Mutations in an antibody Fv against the antitoxin HicB

The target was the bacterial antitoxin HicB: MEKKVKYAAIYIKEPTGGYSVSVPSLPGCFSQGETLEEAKVNIAEAIESHLESLRADGEDVPAPEEELVSSITVSVPQPVTS

The starting antibody Fv was: VH: QVQLQESGPGLVKPSETLSLTCTVSGGSISIRSYAWGWIRQPPGKGLEWIGSIYPRGSTIYNPSLKSRVTISVDTSKNQFSLKMNSMTAADTAVYYCARIGIKYSKKPPPTWIWLFGYWGQGTLVTVSS VL: QSALTQPPSVSGAPGQRVAISCTGSSANGIARYGAHWYQQLPRTAPKLLIYGSDERSSGVPDRFSGSQSGTSASLVITGLQPEDEADYFCQSLDDNPNAGVFGTGTKVTVL

The site comprised a target helix running through N42, E45, H50 and D57, a strand carrying F30 to Q32, and the loop from L26 to G28. Antibody residues are labelled heavy or light and numbered sequentially along each chain; unlabelled residues belong to the target. Each variant was made from the parent sequence, the best design up to that point. Binding was never measured, and all structures and outcomes here came from a prediction model.

1. Heavy P55V and heavy Y61S were made together in CDR-H2. The proline had grazed E45, and the tyrosine's backbone had hydrogen-bonded to Q32. With these mutations, predicted affinity stayed put, and the parent was retained. The serine kept the Q32 bond, which evidently needed no ring. The valine gained a backbone bond to E45, while heavy R32 stopped packing against E52.

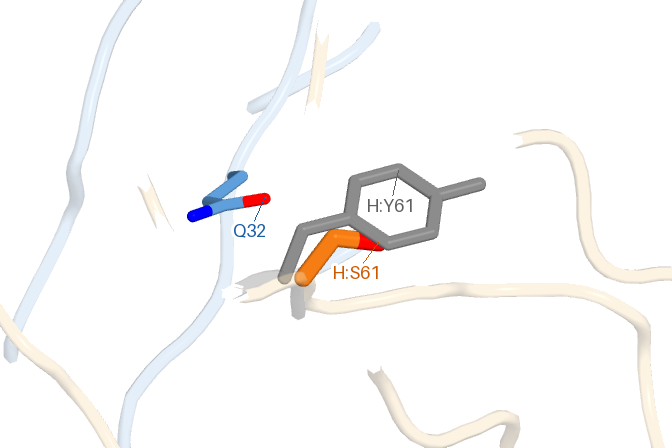
Heavy Y61S beside target Q32, with the old side chain gray, the new one orange and target residues blue. Here and below, any dashes link polar atoms that lie close in one sampled model; some don't hold up in repeat predictions, and the text doesn't count them.

2. Heavy Y54V replaced a CDR-H2 tyrosine that lay against E45, A46, S49 and H50. The modelled interaction lost a great deal of strength against the parent, and the mutation was dropped. The variant could not be placed reliably on the target. A short, branched valine probably could not cover the two helical turns spanned by the ring.

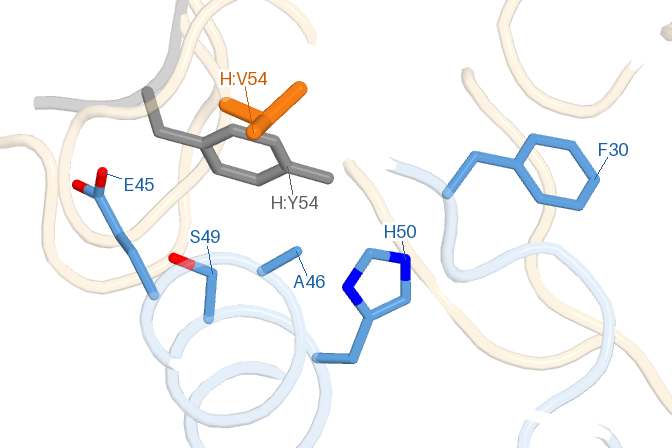
Heavy Y54V, overlaid on the parent's pose, with target F30, E45, A46, S49 and H50.

3. Heavy R56Y changed a CDR-H2 arginine that formed salt bridges with E45 and E48, besides packing and backbone bonding to E45. Following this mutation, the target was predicted to be bound far worse, so the parent stood. No trustworthy pose emerged. The likely cost was the positive charge, which suited these two glutamates in a way tyrosine could not.

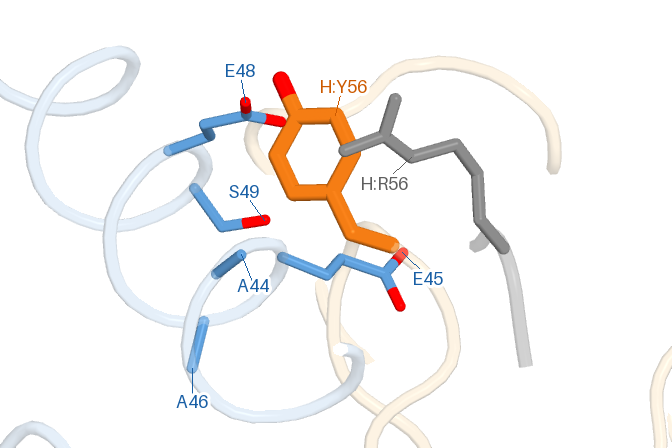
Heavy R56Y, overlaid on the parent's pose, near target E45, E48 and S49.

4. Heavy P55I altered only the proline at the edge of E45. This form performed on a par with the parent in the prediction and was not kept. Like valine, isoleucine made a backbone hydrogen bond to E45, plausibly using the amide hydrogen that proline lacks. The extra bond brought no evident benefit.

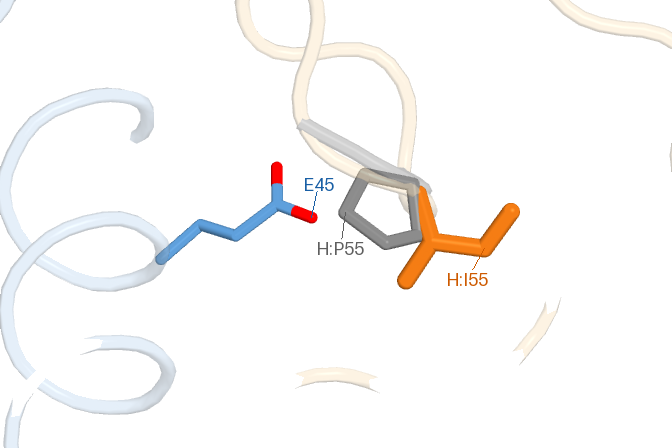
Heavy P55I beside target E45.

5. Heavy I60L was paired with light N98D. The CDR-H2 isoleucine had rested on F30, S31 and Q32, and the CDR-L3 asparagine on F30. The model suggested that this variant might well bind as tightly as the parent, which stayed in place. Leucine covered the same stretch of strand. The aspartate held no lasting contact, but light Y33 now reached F30, perhaps offsetting the loss.

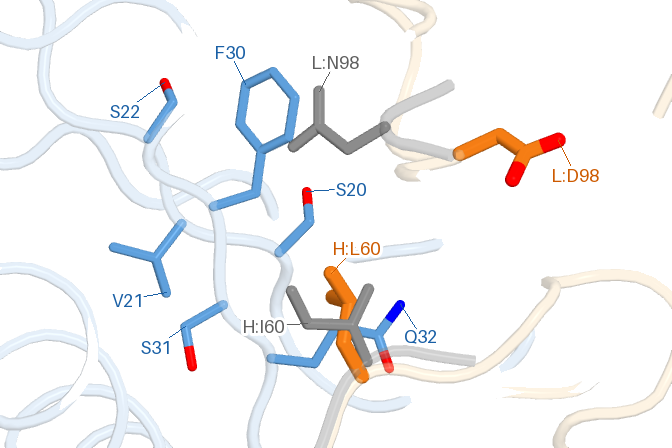
Heavy I60L and light N98D, with target residues including F30, S31 and Q32.

6. Heavy Y104M and heavy K106I both fell in CDR-H3, where the tyrosine had packed against L54 and the lysine had paired with E59. Predicted affinity was lower than the parent's, and both were discarded. Methionine still met L54, but the salt bridge was gone, as was a bond from heavy T111 to the P27 backbone. Losing the charge was a plausible cause, though neither mutation was tested alone.

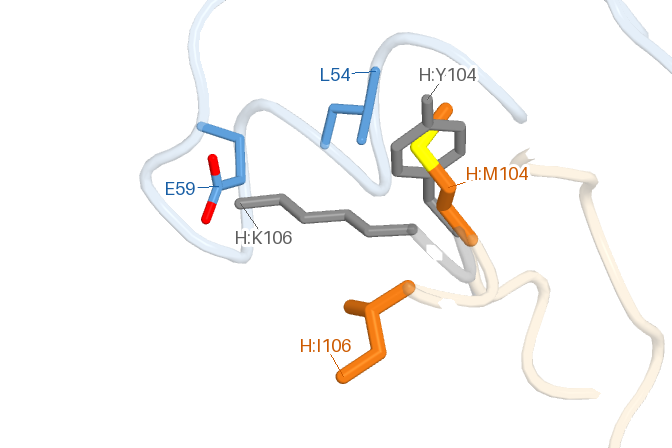
Heavy Y104M and heavy K106I with target L54 and E59.

7. Heavy S58T came with light D94P. The CDR-H2 serine had packed against and hydrogen-bonded to N42 and E45; the CDR-L3 aspartate had only brushed F30. With this pair, affinity was expected to decrease, so the parent continued. Threonine kept the E45 bonds but lost the one to N42, and light P94 and light N98 both sat clear of F30. Either a misplaced hydroxyl or a reshaped light loop could have been responsible.

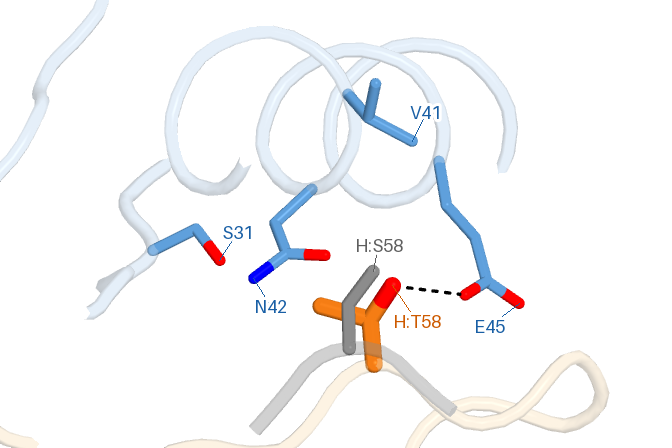
Heavy S58T with target S31, V41, N42 and E45.

8. Heavy I60L was combined with light N98G, again replacing the residues on the F30 to Q32 strand. The computed interaction gained strength, and this variant became the parent sequence. Leucine preserved the strand contacts, while glycine scarcely reached F30, so the contacts did not explain the gain. Variant 5 differed only at light position 98, suggesting that glycine suited it better than aspartate, perhaps through flexibility or lack of charge. Leucine's own contribution remained unknown.

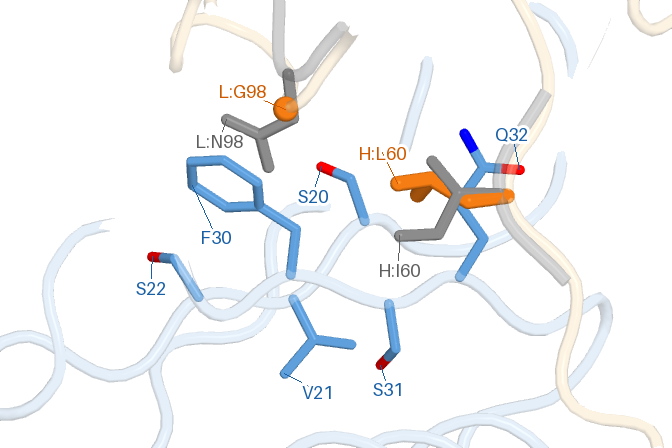
Heavy I60L and light N98G, with target residues including F30, S31 and Q32.

9. Light R32K exchanged a CDR-L1 arginine that lay just within reach of P27. Afterwards, the target was predicted to be bound as well as by the parent, which was retained. Lysine was equally peripheral. Nearby, light Y33 gained a bond to the G28 backbone and heavy T111 traded its P27 bond for packing. Either basic side chain seemed acceptable at this edge.

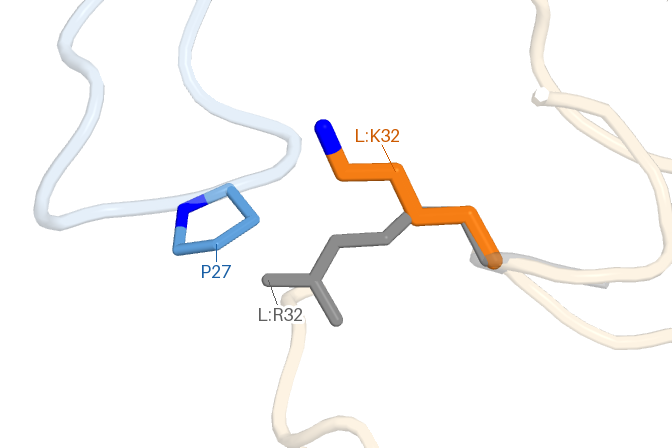
Light R32K beside target P27.

10. Light Y33S removed a CDR-L1 ring that lay over P27 and G28. In the model, this form performed worse than the parent and was set aside. Serine made no persistent contact, and added packing by heavy I102, heavy T111 and heavy W112 did not compensate. The ring probably supplied the reach and flat surface needed to cover this loop.

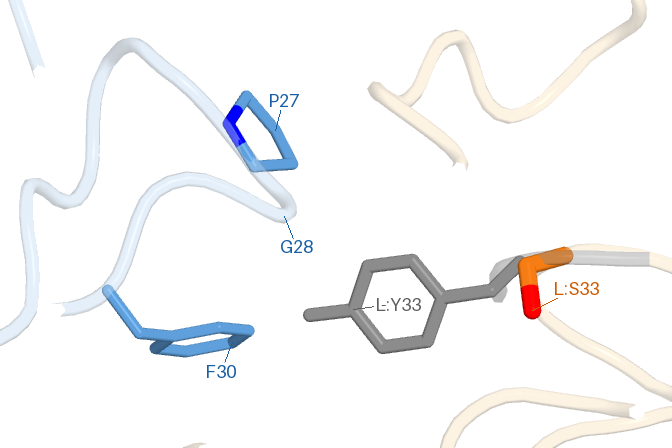
Light Y33S with target P27, G28 and F30.

11. Heavy W112I changed a CDR-H3 tryptophan that packed against L26, P27, H50 and L54. It also hydrogen-bonded to S53 and the H50 backbone, and backbone to backbone with P27. Taken alone, the mutation was predicted to give looser binding, and it was not adopted. Isoleucine kept the P27 bond and touched L26, G28, C29 and H50, but lost L54 and the other two bonds. Heavy Y54 also left H50. Isoleucine seemed too small to span the gap between loop and helix.

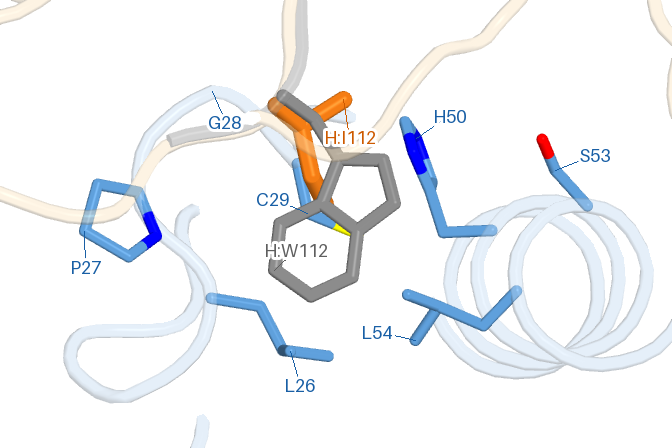
Heavy W112I among target L26, P27, G28, C29, H50, S53 and L54.

12. Heavy P110E replaced a CDR-H3 proline that made only glancing contact with P27. Computed affinity was similar to the parent's, and the proline stayed. Glutamate was just as marginal a contact, probably too far from the target's acidic residues for its charge to matter.

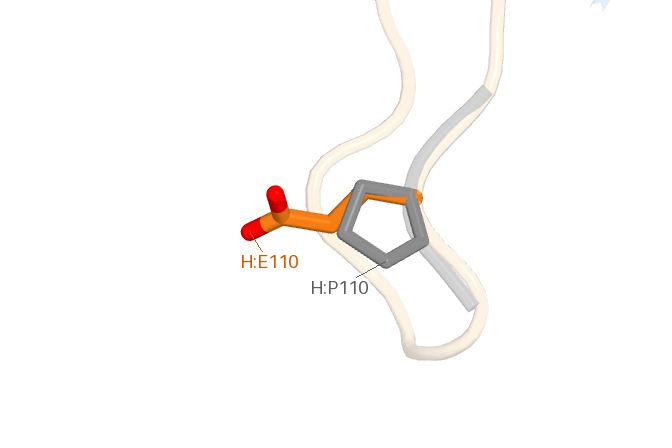
Heavy P110E, with no target residue close enough to be drawn.

13. Light L93V shortened a CDR-L3 leucine that, in this parent, only skimmed G28 and F30. With this mutation, predicted affinity decreased, and the parent was kept. Yet valine packed against F30, and heavy I102 and heavy W112 gained contacts too. The contacts therefore did not account for the result; leucine may have helped support the neighboring antibody loops.

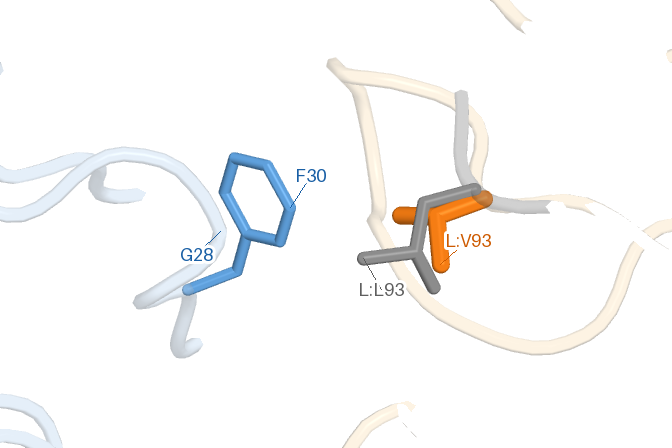
Light L93V with target G28 and F30.

14. Heavy L60F and light Y33V changed the leucine on F30, S31 and Q32 and the tyrosine on P27 and G28. The predicted interaction weakened sharply against the parent, and neither was carried forward. Phenylalanine kept the strand contacts, but valine lost the loop, as serine had, and light D95 left F30. The drop exceeded that of variant 10, but could not be divided between the bulkier heavy residue and the smaller light one.

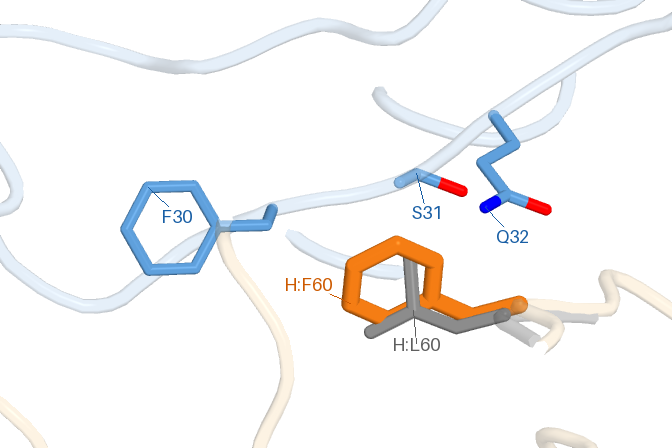
Heavy L60F with target F30, S31 and Q32.

15. Heavy S33Y accompanied heavy Y54P. The CDR-H1 serine had sat against E52 and S53, and the tyrosine against E45, A46, S49 and H50. Following these mutations, the target was expected to be bound much worse, so the parent remained. The model found no dependable pose. Given variant 2, removing the heavy Y54 ring may have been enough, leaving the effect of heavy S33Y unresolved.

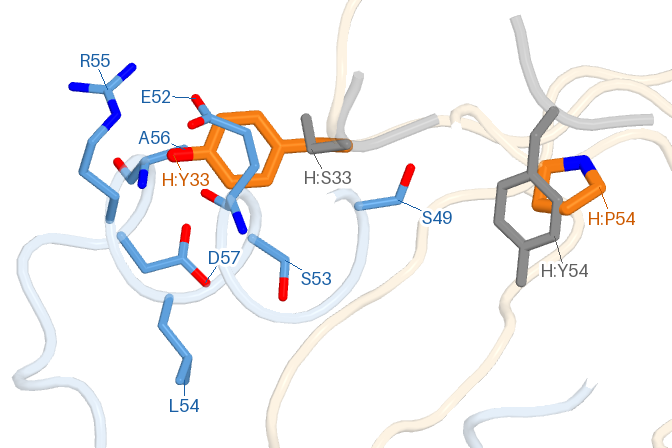
Heavy S33Y and heavy Y54P, overlaid on the parent's pose, with target residues including S49, E52, S53 and L54.

16. Heavy W112F revisited the tryptophan that contacted L26, P27, H50, S53 and L54. This form performed better than the parent in the prediction and replaced it. Phenylalanine kept the packing and the P27 backbone bond, and added G28. Heavy I102 gained packing on S49 and S53, and heavy Y104 on P62. Like isoleucine, phenylalanine gave up the bonds to H50 and S53, but it still reached L54. Aromatic fit therefore seemed to matter more than those bonds.

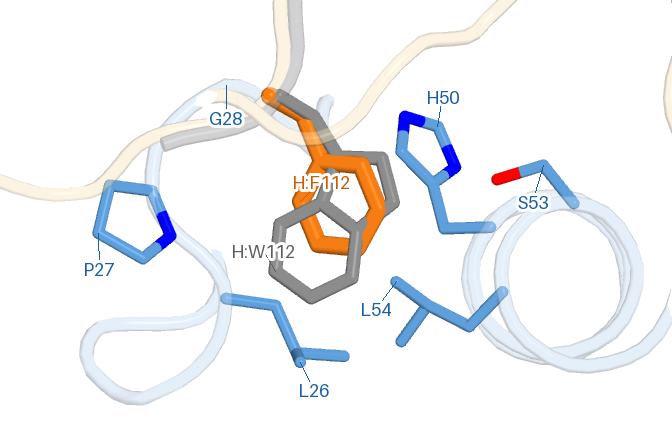
Heavy W112F among target L26, P27, G28, H50, S53 and L54.

Variant 16 was the best design overall, carrying heavy I60L, heavy W112F and light N98G. Its predicted binding was far better than that of the starting Fv, although confidence in the modelled interface was only moderate.

The final sequence was: VH: QVQLQESGPGLVKPSETLSLTCTVSGGSISIRSYAWGWIRQPPGKGLEWIGSIYPRGSTLYNPSLKSRVTISVDTSKNQFSLKMNSMTAADTAVYYCARIGIKYSKKPPPTFIWLFGYWGQGTLVTVSS VL: QSALTQPPSVSGAPGQRVAISCTGSSANGIARYGAHWYQQLPRTAPKLLIYGSDERSSGVPDRFSGSQSGTSASLVITGLQPEDEADYFCQSLDDNPGAGVFGTGTKVTVL

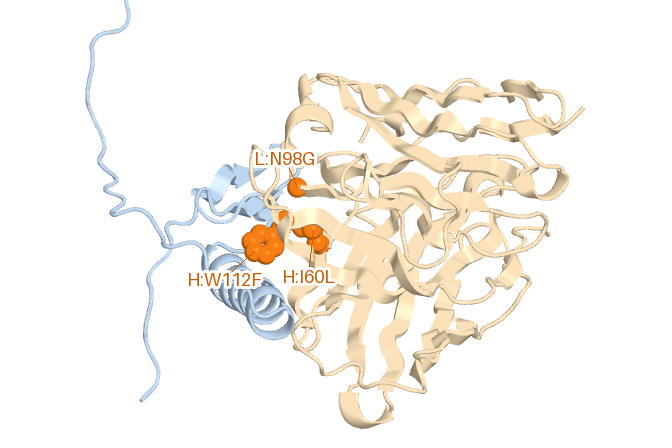
The final complex, with the target pale blue, the antibody pale orange and side chains that differ from the start as orange spheres.

The predictions favored aromatic rings at three places: heavy Y54 along the helix from E45 to H50, heavy F112 between that helix and the L26 to G28 loop, and light Y33 over P27. At heavy position 112, phenylalanine was preferred to tryptophan, and tryptophan to isoleucine. They also favored positive charge facing the target's glutamates, clearly for heavy R56 near E45 and E48, and more tentatively for heavy K106 at E59.

Around the F30 strand, the preferred combination was heavy L60 with light G98, keeping light L93. Heavy S58 offered a small hydroxyl side chain to N42 and E45, though its role was never isolated. Heavy positions 55, 61 and 110 and light position 32 tolerated the changes tried, without gain. The changes to avoid, by these predictions, were replacing the three rings with small or aliphatic side chains, removing the charge at heavy position 56, and shortening light L93 to valine.